# Substitutions in an antibody Fv directed at a bacterial peptidase A2 domain protein

The surface covered by this antibody Fv lay on a bacterial peptidase A2 domain-containing protein, of which the sequence below may be a single domain. It comprised a short helix, neighbouring strands and adjoining loops, and combined a hydrophobic patch with charged side chains and accessible backbone. All structures and effects on binding described here were computed, and none was measured.

Target sequence: MNLYIDKKNHPHIKLTVFLSSKPLIVDCYVDTGFSGGISLPADLHSHFKQDAYTIQDFEIGDGSTFSSDVYKIKVQYGQTSKYLTLIFTPSPDILVGIEFLTGFKFTLDLKNFKIQLE

Starting Fv: VH: EVQLVESGGGLVQPGGSLKLSCAASGFTFSDSAMNWVRQAPGKGLEWVARIYFKAFAYGTYYADSVKDRFTISRDDSKNTAYLQMNNLKTEDTAVYYCARLVFRRGWKYDYWGQGTLVTVSS VL: QTVVTQEPSLTVSPGGTVTLTCGSSTGAVTTRNEINWVQQKPGQAPRGLIGSTSTRLSGTPARFSGSLLGGKAALTLSGVQPEDEAEYYCLLTYIDGAVFGGGTKLTVL

Computed backbone of the complex, before any changes:
């Protein structure tokens, strides 16, 4: 399933990302507290050929901030393609944020354990 | 101690099928990508296939020479990767190795199995 | 199709220094290729030596070092031992695959 709720009740979306011309499928945590597009592990940076287009500050859940180079990356979900802001982090986790969700109706029903993205 | 043990090789006729296994121990299998690499008699190494782990949606990738004939898979509950080989050709004759790929702090093929021989012959 | 080129054979005396190279038909080799070096002694399975261009893998002796040199990956053996006689493969890594070089047969005389 490209869209599911994990055993800890976190929503996940499987996306195709294009680090260059090569597609890679990733399993993303959906994090509505993340204002950006997508966060990838820094381990993938060597395969990404584009230069950073800006530097931005990001806030994390404890109120602290960090600065990161920001990139643009093409992603695909089903037949929909989008360009998202991309940051690389030391975390092995892959996150998608509000920028990705904007333009979709995202539904997370934890009463009936249903998840939709239309 | 990290160990990878391939099995399932043997003699098969052209057009036949064979399924290889790579049993892993001594590490967290579910955090590793797994690769198959083959070596034809007297030849060099050739990359065959890769399967990623959960964070990469268990994505699979193949060399052009085997695409649509071979299928890589994994069962994390058994710590085992598999290579299903269909429509085998004589040029598929090789020793088949599995190799672990980890990529925290750089991409590394750090452990290899001992290999299993596949012979495709009439 | 990417072709990865290595010297077919090299000879070195015990205690000597030798550098093996690994070039790509698609252009200069960089850290983006995540170069690995793999050793295979006669009749044995391959063994990982170097990953991510320069990182020595578990059990790799300090006399092996990986680097980039003149647009190629390089494996340098300093103080070569007789047991280093083997075939050495470089490996360019991609998100969707990998390409081995043809291998260098190192003879220690």
């Amino acid at each position: 399933m490209n869209l599911y709720i994990d055993k800890k009740n976190h929503p996940h979306i499987k996306l195709t990302v294009f680090l260059s011309s090569k597609p890679l499928i990733v399993d993303c945590y959906v994090d509505t507290g993340f204002s950006g597009g997508i966060s990838l592990p820094a381990d993938l940076h060597s395969h990404f050929k584009q230069d950073a287009y800006t530097i931005q500050d990001f806030e994390i859940g404890d109120g602290s901030t960090f600065s990161s180079d920001v990139y643009k990356i093409k992603v695909q979900y089903g037949q929909t393609s989008k360009y998202l802001t991309l940051i690389f982090t030391p975390s092995p986790d892959i996150l998608v944020g509000i920028e990705f969700l904007t333009g979709f109706k995202f539904t997370l029903d934890l009463k009936n354990f249903k998840i939709q993205l239309e | 101690e990290v160990q990878l043990v391939e099995s399932g090789g043997g003699l098969v006729q052209p057009g036949g099928s064979l399924k290889l296994s790579c049993a892993a121990s001594g590490f967290t299998f579910s955090d590793s990508a797994m690769n198959w690499v083959r070596q034809a008699p007297g030849k060099g190494l050739e990359w065959v296939a890769r399967i990623y782990f959960k964070a990469f949606a268990y994505g699979t990738y193949y060399a052009d020479s085997v695409k649509d004939r071979f299928t890589i898979s994994r069962d994390d509950s058994k710590n085992t990767a598999y290579l299903q080989m269909n429509n085998l050709k004589t040029e598929d004759t090789a020793v088949y190795y599995c190799a672990r790929l980890v990529f925290r702090r750089g991409w590394k093929y750090d452990y290899w199995g001992q290999g299993t021989l596949v012979t495709v012959s009439s | 199709q990417t072709v990865v080129t290595q010297e077919p054979s090299l000879t070195v005396s015990p205690g000597g220094t030798v550098t093996l190279t690994c070039g790509s038909s698609t252009g200069a080799v960089t850290t983006r290729n995540e170069i690995n070096w793999v050793q295979q002694k006669p009749g044995q399975a391959p063994r990982g030596l170097i990953g991510s261009t320069s990182t020595r893998l578990s059990g790799t002796p300090a006399r092996f070092s990986g680097s980039l040199l003149g647009g190629k990956a390089a494996l340098t053996l300093s103080g070569v031992q007789p047991e280093d006689e083997a075939e050495y493969y470089c490996l360019l890594t991609y998100i969707d695959g990998a390409v081995f070089g043809g291998g260098t047969k190192l003879t220690v005389l």

Binder residues carry the prefix HC (heavy chain) or LC (light chain), and unprefixed residues belong to the target. Numbering runs sequentially along each chain and follows no antibody scheme.

In the starting model, CDR-H2 lay against the strands, where HC K54 formed a salt bridge with D27 and HC F56 rested on L24, V26, L44 and I94. CDR-H3 and CDR-L1 met the helix bearing D43, S46 and H47, while CDR-L3 reached L19, K22 and L24. Each round was compared with the baseline, the best design up to that point.

(1) HC A57G + LC R32G, in CDR-H2 and CDR-L1, ranked worse than the starting design. HC A57 had rested against K14 and I25, while LC R32 had contacted S46 and hydrogen-bonded to the F48 backbone. Glycine removes a side chain and loosens a loop, either of which may have mattered, but the variant could not be placed reliably on the target and neither substitution was tested alone.

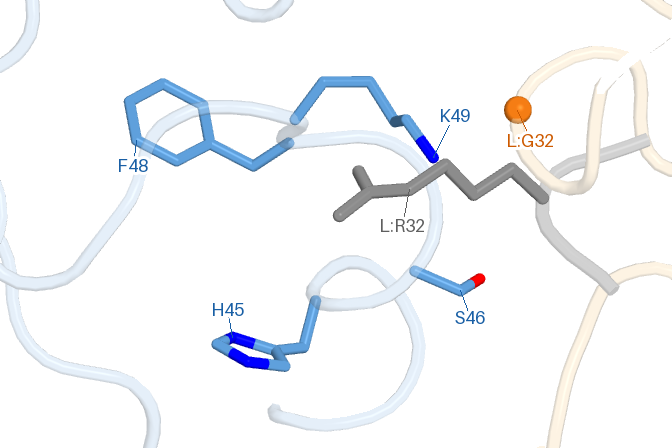
LC R32G beside H45, S46, F48 and K49, with the old side chain in gray, the new residue in orange and target residues in blue. Only one of the repeated predictions is pictured each time, with dashes for its possible hydrogen bonds; only those that persist from model to model count as bonds in the text.

(2) HC F103H + LC Y94A, in CDR-H3 and CDR-L3, was predicted to weaken binding. HC F103 had lain against D43, and LC Y94 had only grazed H47. The pair made one ring more polar and removed the other, but without a trustworthy model of the complex the loss could not be traced to either.

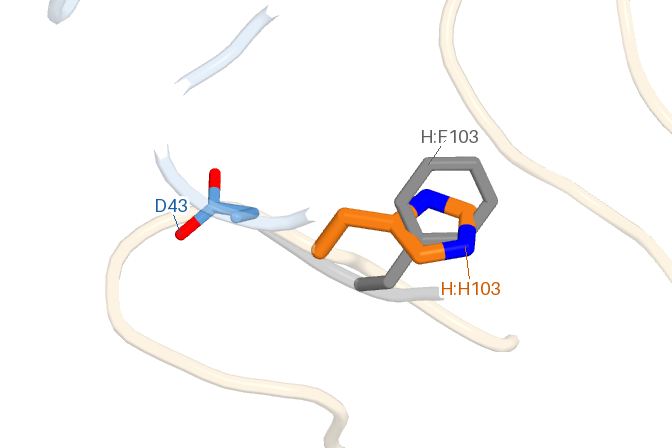
HC F103H beside D43.

(3) LC I95Y, in CDR-L3, ranked worse, and the starting design remained the baseline. The isoleucine had made nonpolar contact with L19, L24 and H47. No dependable binding geometry emerged for the tyrosine, whose larger ring was perhaps difficult to accommodate in this version of the interface.

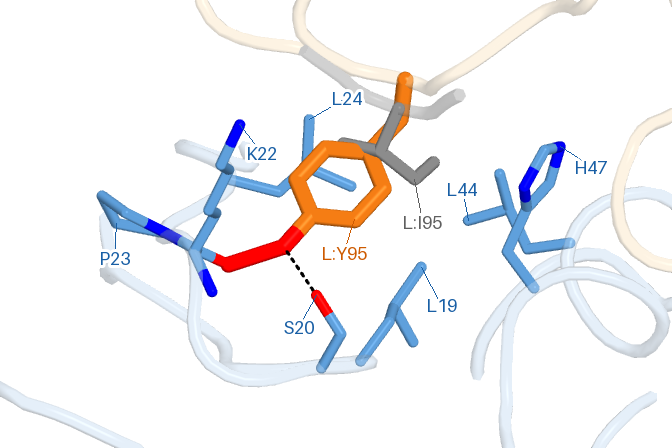
LC I95Y among L19, S20, K22, L24, L44 and H47.

(4) LC Y94E, in CDR-L3, was predicted to strengthen binding. Where the tyrosine had made marginal contact with H47, the glutamate formed a salt bridge with K22, a lysine also paired with LC D96. Elsewhere, the framework residue HC Y61 gained a hydrogen bond to the I25 backbone. Exchanging a little-used ring for a complementary charge probably accounted for the gain, and the substitution was carried forward.

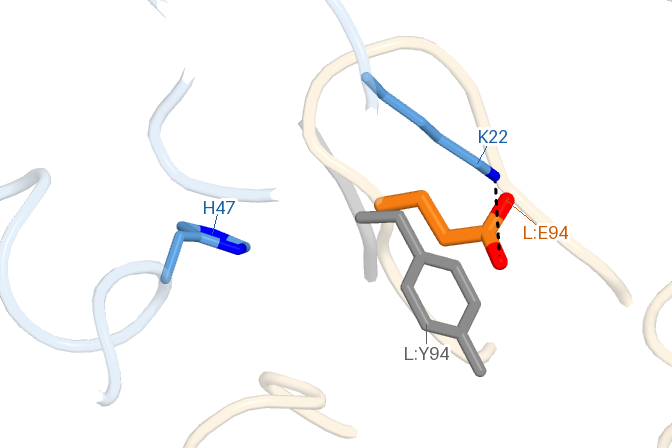
LC Y94E with K22 and H47.

(5) LC I95Y, repeated on the baseline containing LC E94, ranked far worse. The isoleucine's contacts with L19, L24 and H47 again gave way to a complex too uncertain to interpret. An acidic neighbour was evidently not enough to make tyrosine acceptable here.

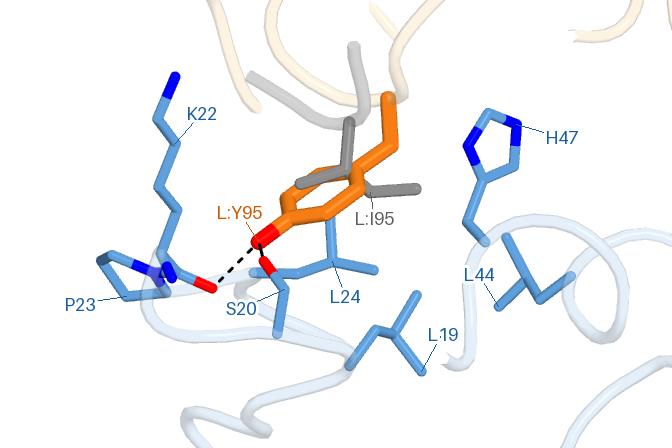
LC I95Y near L19, S20, K22, P23, L24 and H47.

(6) LC T93H, also in CDR-L3, was predicted to weaken binding greatly. The threonine had scarcely reached H47, so lost contact did not explain the size of the effect, and the histidine could not be located with confidence. One possibility was that the small, branched threonine supported a loop shape that an imidazole ring disturbed.

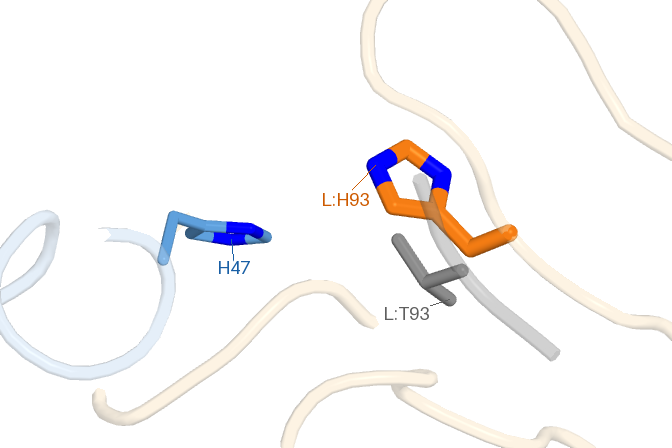
LC T93H beside H47.

(7) With HC W107T, in CDR-H3, the design ranked far worse. The tryptophan had hydrogen-bonded to the D43 backbone while lying against L44 and H47, a double role suited to an indole, with its NH donor and broad face. Threonine was probably too short to do the same, although no reliable structure was obtained to show this.

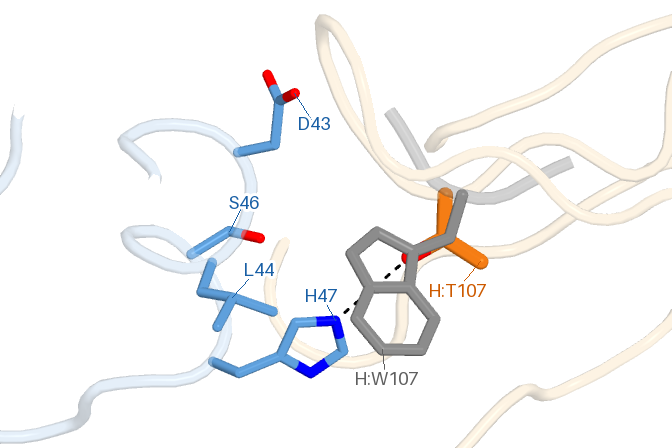
HC W107T facing D43, L44, S46 and H47.

(8) HC F103M, in CDR-H3, ranked better and joined LC Y94E in the baseline. The phenylalanine had pressed against D43, whereas the methionine only brushed it. The bond from HC Y61 to the I25 backbone and the contact of HC W107 with L44 were also lost, so the contacts did not account for the improvement. A flexible chain may simply have been easier to fit beside the aspartate than a rigid ring.

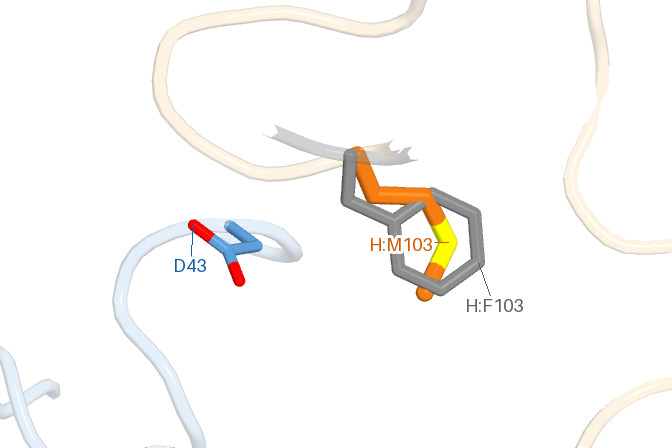
HC F103M beside D43.

(9) HC A55K, in CDR-H2, was predicted to weaken binding. The lysine preserved the alanine's main-chain hydrogen bond with D27, added a bond to the P92 backbone and lay against I94. Hydrogen bonds also appeared between HC Y61 and the P23 backbone and between the HC R105 backbone and D43. These additions may not have repaid the cost of confining a long, charged side chain next to a backbone pairing.

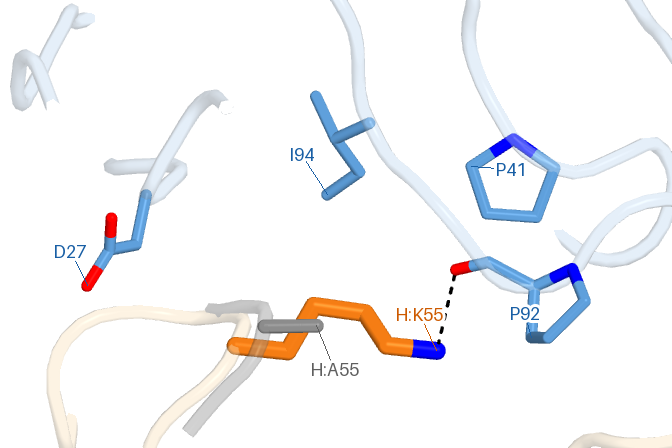
HC A55K with D27, P41, P92 and I94.

(10) HC W107P ranked far worse than the baseline. The tryptophan had been bonded to the D43 backbone and in contact with H47, and its replacement left no credible bound arrangement. Proline offers neither a hydrogen-bond donor nor an aromatic face, and its constrained backbone may also have distorted CDR-H3.

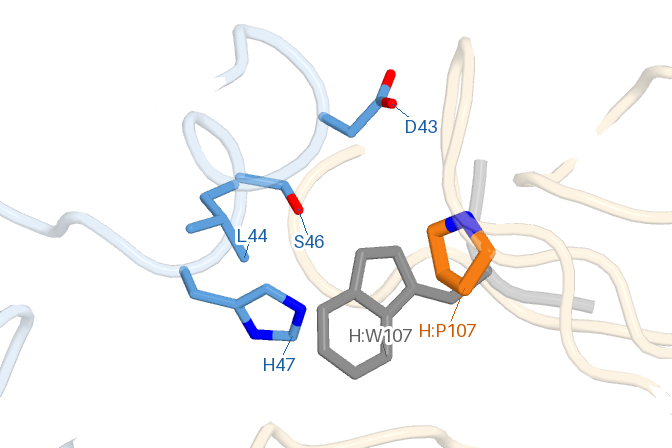
HC W107P opposite D43, L44, S46 and H47.

(11) For HC Y52L + LC R32L, in CDR-H2 and CDR-L1, the prediction was weaker binding. HC L52, like the tyrosine before it, hardly touched L24. LC L32 contacted S46 and K49 but could not supply the arginine's hydrogen bond to the F48 backbone. LC E34 also lost its packing against S46, while the HC R105 backbone gained a bond to D43. Reduced polar contact at the end of the helix was a plausible cause, though the two substitutions could not be separated.

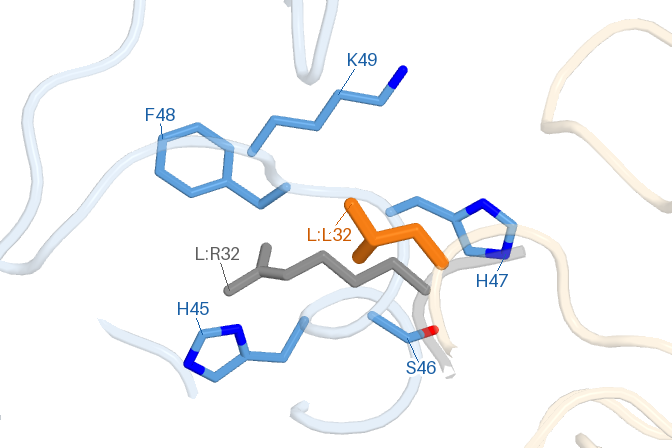
LC R32L beside S46, H47, F48 and K49.

(12) HC A55L ranked far worse. The main-chain bond with D27 persisted, and the leucine added contacts with D93 and I94. As in the preceding round, the HC R105 backbone bonded to D43 and LC E34 lost its packing against S46. Since both a charged and a hydrophobic replacement had ranked below alanine, bulk seemed the likeliest shared problem.

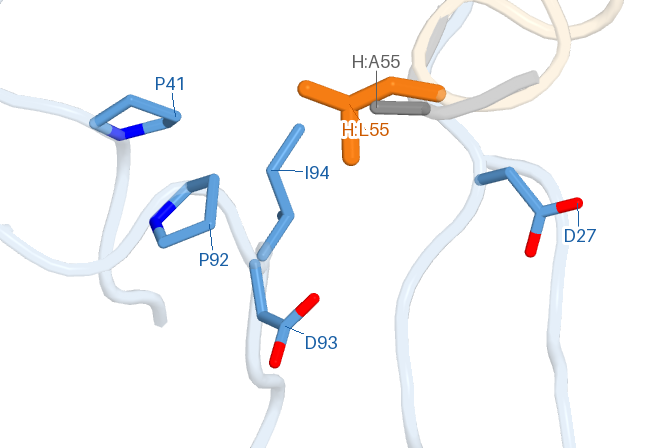
HC A55L with D27, P41, P92, D93 and I94.

(13) HC W107E was predicted to weaken binding and was not retained. The glutamate stayed against H47 and hydrogen-bonded to it, but the tryptophan's bond to the D43 backbone disappeared, although the HC R105 backbone gained one to that residue. Continued engagement of H47 may explain why the penalty was smaller than for threonine or proline.

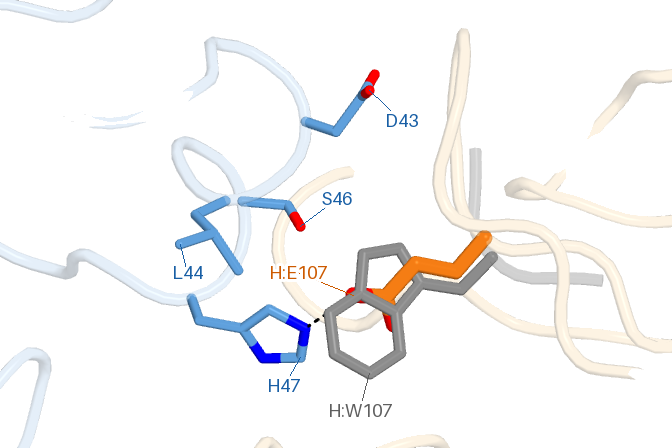
HC W107E facing D43, L44, S46 and H47.

(14) HC F56L + LC I95Y, in CDR-H2 and CDR-L3, ranked better, and both substitutions entered the baseline. HC L56 kept the phenylalanine's contact with L44 but gave up L24 and V26. LC Y95 retained the isoleucine's contacts with L19, L24 and H47, extended to K22, and hydrogen-bonded to the S20 side chain and the backbones of S20 and K22. Because HC F56 and LC I95 had both touched L24, the smaller leucine may have made room for the tyrosine that fared poorly in rounds 3 and 5. This remained an inference, since HC F56L was never tested alone and the baseline had also acquired HC F103M in the meantime.

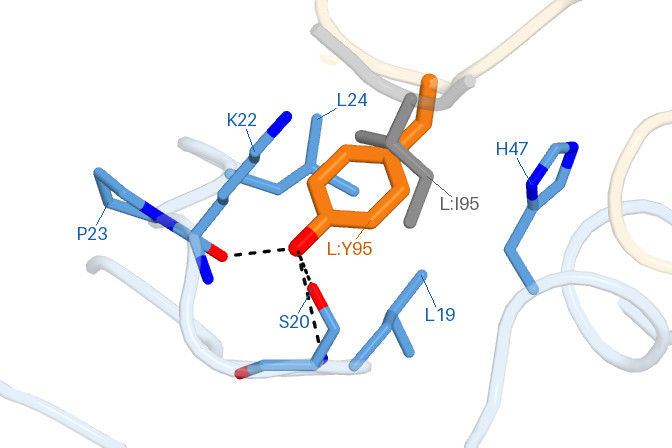
LC I95Y among L19, S20, K22, P23, L24 and H47.

(15) LC R32H, in CDR-L1, was predicted to strengthen binding and was kept. Like the arginine in the baseline, the histidine lay against S46 and K49 and bonded to H47 through its own backbone. It exchanged the hydrogen bond to the F48 backbone for one to the S46 backbone, and LC E34 gained contact with H47. A compact ring may have met the polar groups at the end of the helix with less loss of flexibility than the long arginine.

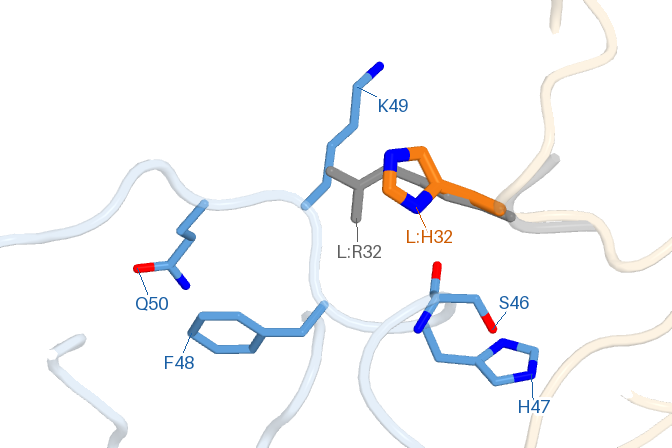
LC R32H beside S46, H47, F48, K49 and Q50.

The best design overall carried HC F56L + HC F103M + LC R32H + LC Y94E + LC I95Y. It ranked far better than the starting Fv, and its interface was predicted with confidence.

Final Fv: VH: EVQLVESGGGLVQPGGSLKLSCAASGFTFSDSAMNWVRQAPGKGLEWVARIYFKALAYGTYYADSVKDRFTISRDDSKNTAYLQMNNLKTEDTAVYYCARLVMRRGWKYDYWGQGTLVTVSS VL: QTVVTQEPSLTVSPGGTVTLTCGSSTGAVTTHNEINWVQQKPGQAPRGLIGSTSTRLSGTPARFSGSLLGGKAALTLSGVQPEDEAEYYCLLTEYDGAVFGGGTKLTVL

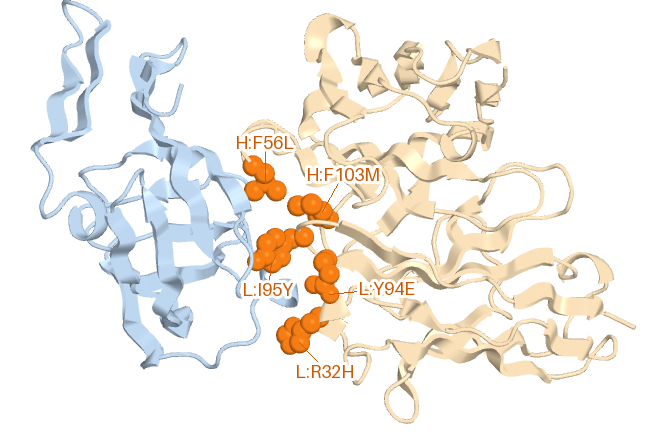
The whole final complex, with the target in pale blue, the binder in pale orange and the side chains that differ from the start as orange spheres.

Along the target's strands, the predictions favored a small residue at HC 55, whose backbone paired with D27. Beside it, HC K54 engaged Y4 and D27 and HC A57 covered I25 and V26, although the first was never varied and the second only in a pair. At the helix, they favored tryptophan at HC 107 to span D43 and H47, methionine over phenylalanine at HC 103, and a compact hydrogen-bonding histidine at LC 32, with LC E34 bonded to S46. Near K22, they favored glutamate at LC 94, though the salt bridge seen in the final model came from LC D96. Tyrosine at LC 95 suited the loop from L19 to K22, but only in designs that also had leucine at HC 56 and methionine at HC 103. The predictions argued against enlarging HC A55, replacing HC W107 or placing histidine at LC 93 and, less certainly because the evidence came from paired substitutions, against glycine or leucine at LC 32.